# Side-chain swaps in a minibinder against a ribosome recycling factor domain

The binder covered a long, mostly helical surface of a ribosome recycling factor domain-containing protein from a Flavobacteriaceae bacterium. Aliphatic and aromatic side chains lined this surface, with charged residues along its edges. The 68-residue minibinder lay against it mainly through its first helix. All structures and binding outcomes here are computed predictions, with no affinity measurements behind them.

Target sequence: MNNGESILINIPPLTQERRIELVKLAKSEAENAKVSVRNSRKDANNEIRKSEFSEDIRANYELDIQEITDKYVKKIDSIFSSKEAEILKV

Starting binder: MNILAKLKRAKLDLLKAALQFLLRLNALDDDDDDDDDEAAAERAAQEAELRREIDELEREIEEEEEEE

Backbone model:
């Protein structure tokens, strides 16, 4: 007999609490994804620096890796911002 | 000289990280997707694009590691 009352109308805090939880989860996933992307870039750049390719070839590969990194970091941010707005928006 | 394959594997890791992120976000809203058809369609299109890019890159890596 825990509060089987007819006034279970006080649920708004549960709804708000769920929305805050979802935003925190989405943010955590976005941060994890960005960390993974930055680590992959770091590893790729290390391999390029170890290579015996010419400076022109290494610069092209570094630009390619940087461009892809920027693309997916932006994509992660955009997806998170859209999700955050969706969760918080009416 | 396998640096091209290593670079493409790094790109693959980036793509897989983005896909995992998208899938986890979709799982958060899976019960609520019925409320917003446009958002669901956009997520499905993003997922399909990422999966296609991953599949293509995996084939490119396979070709470079198999070629002489």
């Amino acid at each position: 007999m825990n509060n089987g009352e007819s006034i279970l109308i006080n649920i708004p805090p549960l709804t708000q609490e769920r929305r805050i939880e979802l935003v925190k989860l989405a943010k955590s996933e976005a941060e994890n994804a960005k960390v993974s992307v930055r680590n992959s870039r770091k590893d790729a750049n290390n391999e390029i620096r170890k290579s015996e390719f010419s400076e022109d070839i290494r610069a092209n590969y570094e630009l390619d890796i940087q461009e892809i990194t920027d693309k997916y970091v932006k994509k992660i941010d955009s997806i998170f911002s859209s999700k955050e707005a969706e969760i918080l928006k009416v | 000289m396998n640096i091209l394959a290593k670079l493409k594997r790094a790109k693959l890791d980036l793509l897989k990280a983005a896909l995992q992120f998208l899938l986890r976000l979709n799982a958060l809203d899976d019960d609520d997707d019925d409320d917003d058809d446009e958002a669901a369609a956009e997520r499905a299109a993003q997922e399909a694009e990422l999966r296609r890019e991953i599949d293509e890159l995996e084939r490119e890596i396979e070709e470079e590691e198999e070629e002489e």

Each mutant was made from the working design, the best binder up to that point, and compared with it. All swaps were in the binder.

## 1. Leu25→Met

Leu25→Met left predicted binding unchanged. Leucine lay against target Ala26, Ile79 and Lys83. Methionine kept these partners, reached Glu29 and made a backbone hydrogen bond to Lys83. Either flexible or branched hydrophobic bulk appeared to suit this spot, and leucine stayed.

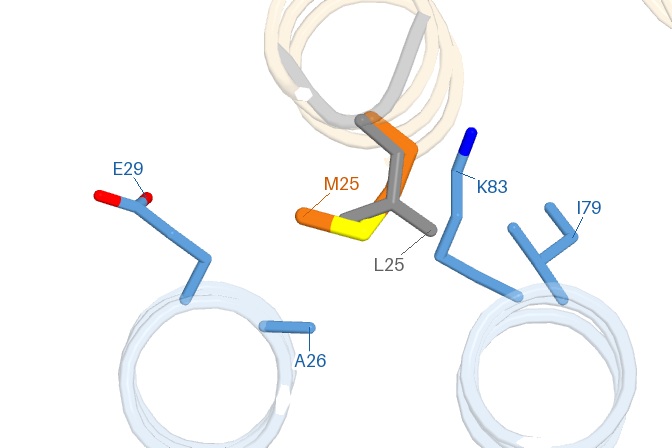
Leu25→Met beside target Ala26, Glu29, Ile79 and Lys83, with the old side chain gray, the new one orange and target residues blue. Throughout, dashed lines are the polar contacts of just the one model drawn; the text follows the consensus of the predictions, so the two can differ.

## 2. Lys6→Met/Phe21→Asn/Arg24→His

The Lys6→Met/Phe21→Asn/Arg24→His mutant ranked far lower and could not be placed reliably on the target. Lys6 and Arg24 had formed salt bridges with target Glu47 and Glu29, while Phe21 had sat among target Ala30, Ala33, Ile76, Ile79 and Phe80. Putting a small polar amide in that hydrophobic pocket was plausibly costly, although the lost charges could also have contributed.

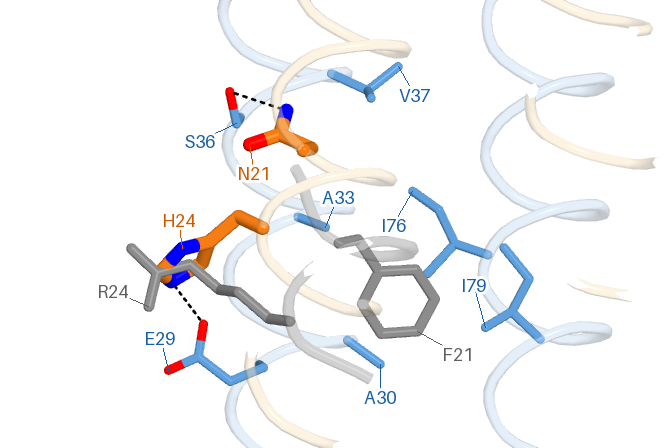
Phe21→Asn and Arg24→His with target Glu29, Ala30, Ala33, Ile76 and Ile79.

## 3. Asp13→Glu/Asp29→Trp/Glu53→Lys

Asp13→Glu/Asp29→Trp/Glu53→Lys brought a large predicted loss, and the binding orientation became uncertain. Asp13 had only grazed target Ser40, but Asp29 had paired with target Lys83, and Glu53 with target Lys71 and Tyr72. Reversing the charge at position 53 may have turned attraction into repulsion, though no swap was tested alone.

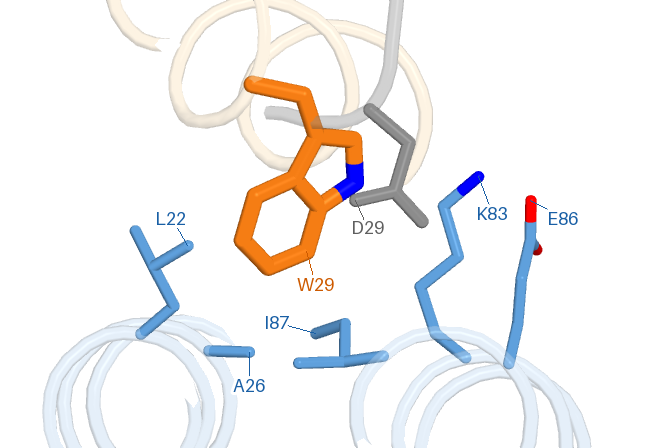
Asp29→Trp with target Leu22, Ala26, Lys83, Glu86 and Ile87.

## 4. Lys6→His/Arg24→His/Leu50→Asp

Predicted affinity was lower for Lys6→His/Arg24→His/Leu50→Asp, and no dependable complex emerged. Histidine, short and mostly neutral, was probably a poor substitute in the salt bridges to target Glu47 and Glu29. Leu50, in the second helix, had little contact with target Tyr72 and Lys75, so aspartate there might instead have disturbed the binder's own fold.

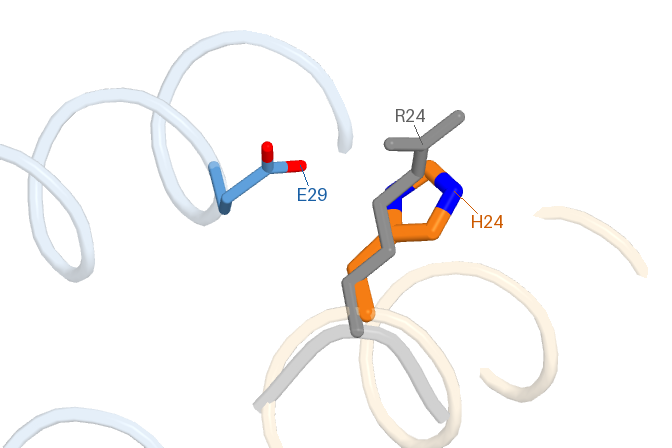
Arg24→His beside target Glu29.

## 5. Ala17→Ile

With Ala17→Ile, predicted binding was greatly improved. Alanine had scarcely reached target Ala33 and Ser36, whereas isoleucine pressed against both and against Val37. The small target side chains apparently left room for a larger hydrophobic group to fill.

Contacts also shifted near the binder's N-terminus: Ile3 gained target Ile57 and Tyr61, while Leu7 lost target Ile48. This mutant became the working design.

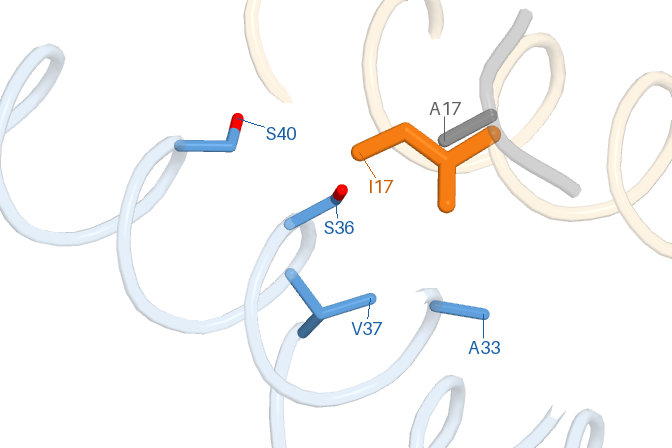
Ala17→Ile with target Ala33, Ser36, Val37 and Ser40.

## 6. Leu22→Phe

The Leu22→Phe mutant ranked about level with the working design. Both side chains merely brushed target Ile79, suggesting that extra bulk at this edge found little to bury. Leucine was retained.

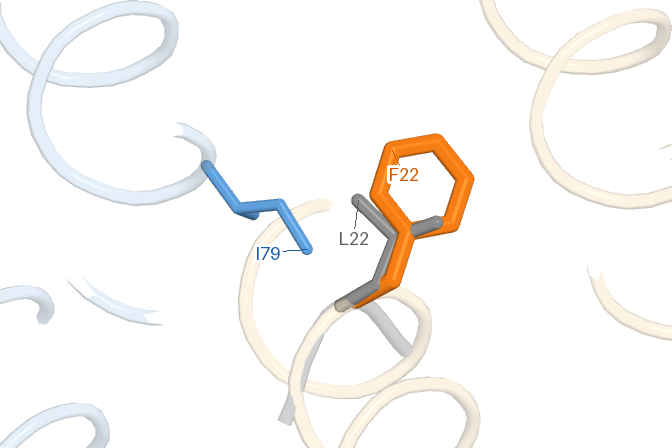
Leu22→Phe beside target Ile79.

## 7. Phe21→Trp

Phe21→Trp sharply reduced predicted binding. Tryptophan kept phenylalanine's contacts with target Glu29, Ala30, Ala33, Ile76 and Ile79 and added a hydrogen bond to the Glu29 backbone, but it lost Phe80. At the other end of the helix, binder Ile3 lost target Ile57. The larger ring probably fitted the pocket poorly and shifted the helix.

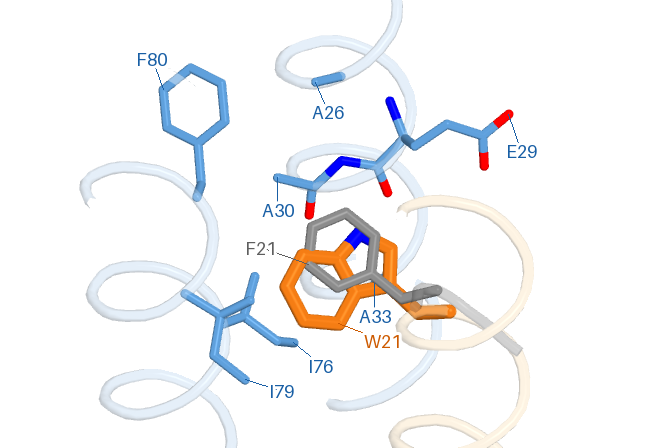
Phe21→Trp among target Ala26, Glu29, Ala30, Ala33, Ile76, Ile79 and Phe80.

## 8. Leu7→Val/Asp13→Glu/Arg24→Asn

A predicted loss followed Leu7→Val/Asp13→Glu/Arg24→Asn. Valine still touched target Tyr61 and Ile65 but fell short of Asp64 and Ile68, which leucine had reached. Glu13 and Asn24 gained hydrogen bonds to target Ser40 and Glu29, respectively. These may have been too exposed to offset the thinner packing, although the separate effects were unresolved.

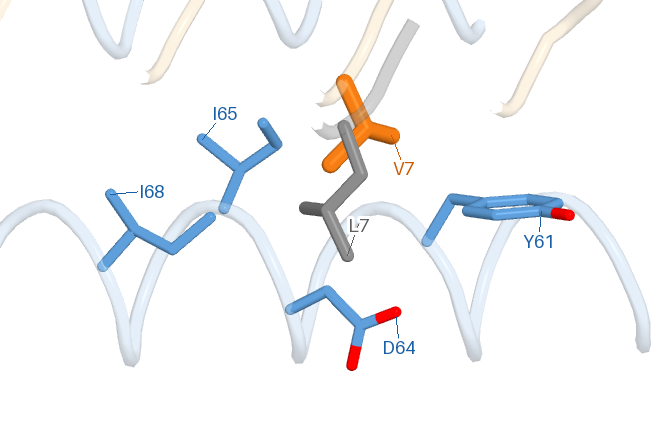
Leu7→Val with target Tyr61, Asp64, Ile65 and Ile68.

## 9. Leu14→His/Phe21→Tyr/Leu28→Lys

The Leu14→His/Phe21→Tyr/Leu28→Lys mutant ranked lower. His14 kept leucine's neighbors and hydrogen-bonded to target Ser40 and Thr69. Tyr21 kept the pocket contacts and bonded to the backbone of target Ala26. Lys28 traded packing on target Leu25 and Ala26 for a salt bridge with Glu29. Together, the new polar interactions may not have repaid the cost of stripping water from these groups.

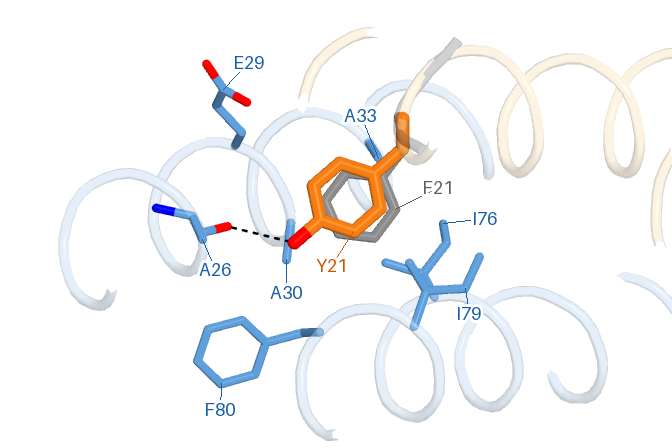
Phe21→Tyr with target Ala26, Glu29, Ala30, Ala33, Ile76, Ile79 and Phe80.

## 10. Phe21→Tyr/Leu25→Phe/Glu53→Lys

Predicted affinity was much lower for Phe21→Tyr/Leu25→Phe/Glu53→Lys, whose position on the target was unresolved. Phe21 and Leu25 had shared target Glu29 and Ile79, so enlarging both may have crowded that region. Glu53 now lay only at the fringe of target Lys75, leaving the role of its charge reversal unclear.

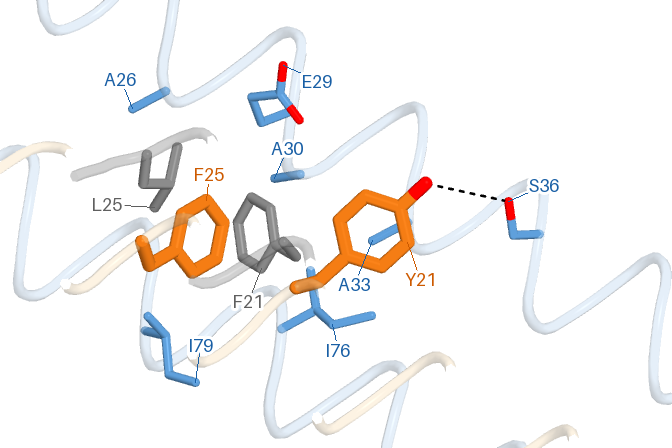
Phe21→Tyr and Leu25→Phe with target Ala26, Glu29, Ala30, Ala33, Ile76 and Ile79.

## 11. Leu7→Met/Phe21→Tyr/Leu25→Ala

Leu7→Met/Phe21→Tyr/Leu25→Ala produced a large predicted loss. Met7 gained target Ile48 but gave up Asp64 and Ile68, and Tyr21 again bonded to the backbone of target Ala26. Ala25 touched only target Lys83, losing Ala26, Glu29 and Ile79. A gap next to the aromatic pocket may have compounded the other changes.

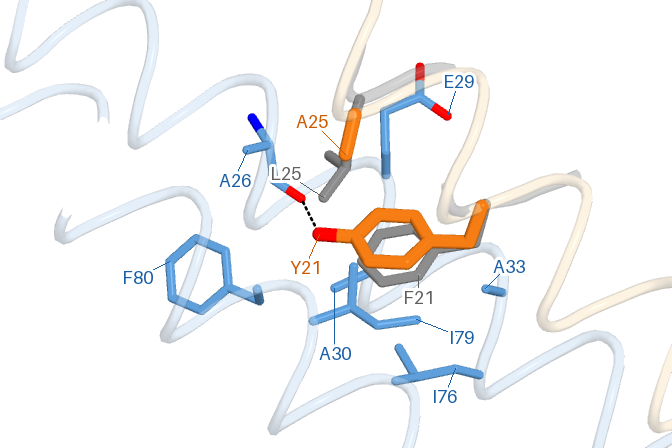
Phe21→Tyr and Leu25→Ala with target Ala26, Glu29, Ala30, Ala33, Ile76, Ile79 and Phe80.

## 12. Leu7→Trp/Ile17→Val/Leu25→Pro

The Leu7→Trp/Ile17→Val/Leu25→Pro mutant ranked far lower, with no trustworthy binding geometry. All the replaced residues had packed against the target. Tryptophan may have been too large beside target Tyr61 and Ile65, and valine too short beside Ala33 and Ser36. Proline, which lacks a backbone NH, could have distorted the main binding helix.

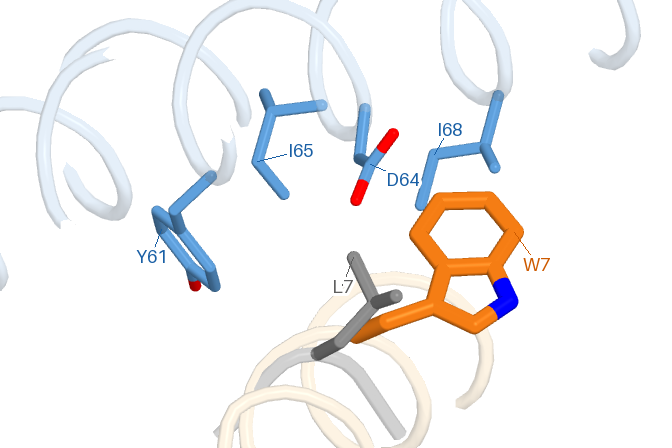
Leu7→Trp, with the mutant laid onto the earlier design's pose, beside target Tyr61, Asp64, Ile65 and Ile68.

## 13. Asn2→Met

Predicted binding was unchanged by Asn2→Met. This residue lay just before the first helix and made only glancing contact with target Phe53 in either form. Added hydrophobicity there seemed to offer nothing, and asparagine stayed.

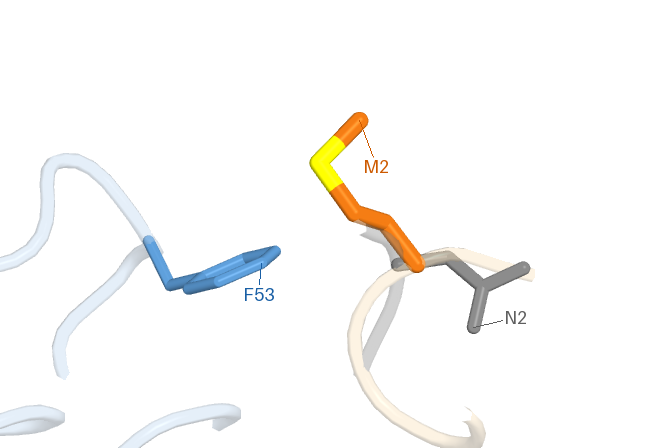
Asn2→Met near target Phe53.

## 14. Leu14→Val/Ile17→Thr/Asp32→Ala

Leu14→Val/Ile17→Thr/Asp32→Ala reduced predicted binding. Val14 retained target Val37 and Tyr72 but lost Ile68 and Thr69, and Thr17 lost target Ser36. In the binder's loop, Ala32 nearly let go of the target's own Leu14, on which aspartate had rested. Every swap shortened a side chain, so looser packing was a likely shared cause.

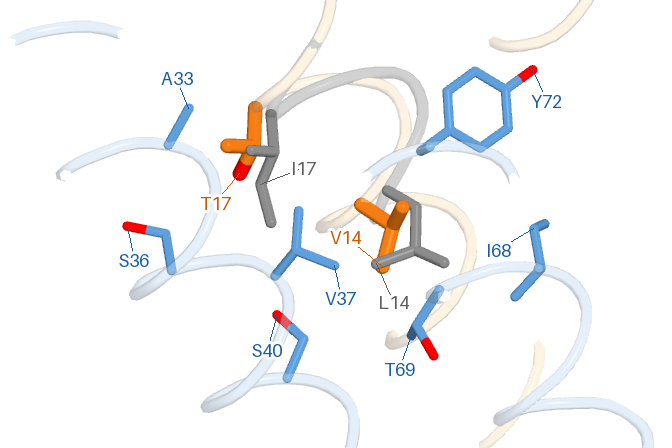
Leu14→Val and Ile17→Thr with target Ala33, Ser36, Val37, Ser40, Ile68, Thr69 and Tyr72.

## 15. Lys6→Arg/Asp13→Lys/Leu14→Met

Lys6→Arg/Asp13→Lys/Leu14→Met gave a predicted gain. Arg6 still lay against target Phe53 and Tyr61, though without lysine's salt bridge to Glu47 or its backbone hydrogen bond to Tyr61. Lys13 packed against target Ser40 and formed a salt bridge with Asp43, which aspartate could not do. Met14 kept leucine's partners and extended to target Ser40 and Arg41.

Better charge matching and fuller packing were both plausible causes, but neither was isolated. All three swaps entered the working design.

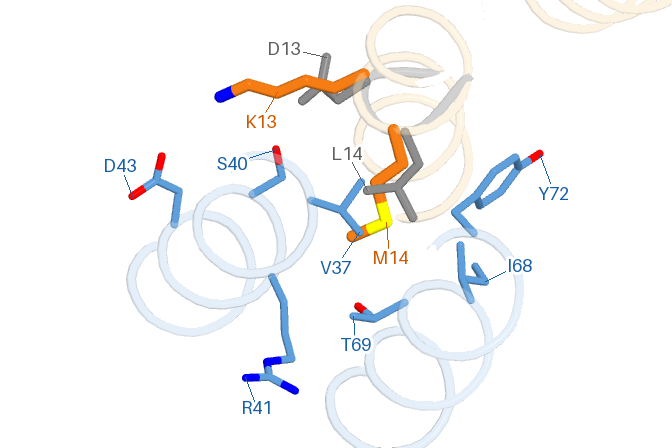
Leu14→Met and Asp13→Lys with target Val37, Ser40, Arg41, Asp43, Ile68, Thr69 and Tyr72.

## 16. Asp29→Tyr

Asp29→Tyr made no appreciable difference to predicted affinity. Aspartate had paired with target Lys83 while lying close to the like-charged Glu86. Tyrosine exchanged both interactions for packing against target Leu22, Lys83, Glu86 and Ile87. The trade appeared roughly even, and aspartate was kept.

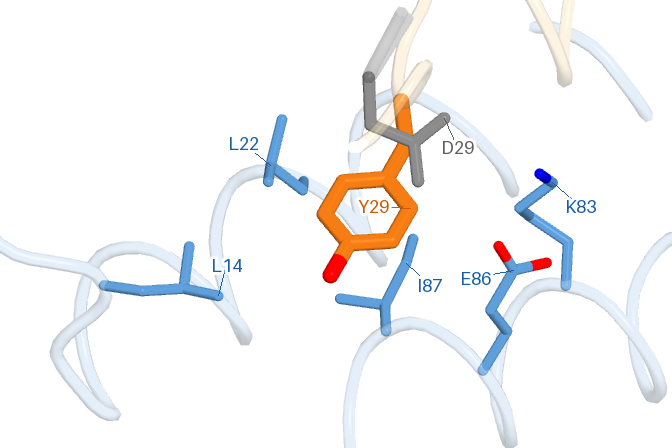
Asp29→Tyr with target Leu14, Leu22, Lys83, Glu86 and Ile87.

## The final design and what the target wants

The best design was mutant 15, which carried Lys6→Arg/Asp13→Lys/Leu14→Met/Ala17→Ile. It ranked far higher than the starting binder, and its interface was predicted with confidence.

Final binder: MNILARLKRAKLKMLKIALQFLLRLNALDDDDDDDDDEAAAERAAQEAELRREIDELEREIEEEEEEE

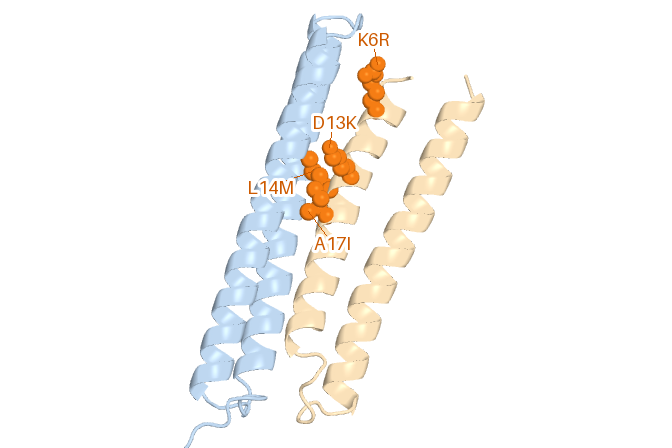
The final complex, with the target pale blue, the binder pale orange and side chains that differ from the start as orange spheres.

The predictions favored a closely fitted hydrophobic stripe along the binder's first helix, at positions 3, 7, 14, 17, 21 and 25. The clearest evidence supported isoleucine at 17, against target Ala33, Ser36 and Val37, and phenylalanine at 21, in the pocket containing target Ile76, Ile79 and Phe80. Ile3 and Leu7 covered the patch around target Tyr61. Leucine or methionine suited position 25, and also position 14 between target Val37 and Tyr72.

At the edges, the best design paired Lys13 with target Asp43 and laid Arg6 against target Phe53 and Tyr61, although both arrived together with Met14. The swaps tried alone at positions 2, 22 and 29 were neutral.

The predictions disfavored tryptophan at 21 and, on weaker evidence from combined swaps, tyrosine there, shortened or polar side chains along the stripe, and proline in the helix. Extra hydrogen bonds were no assurance of a predicted gain; this surface appeared to reward hydrophobic side chains sized to the available space.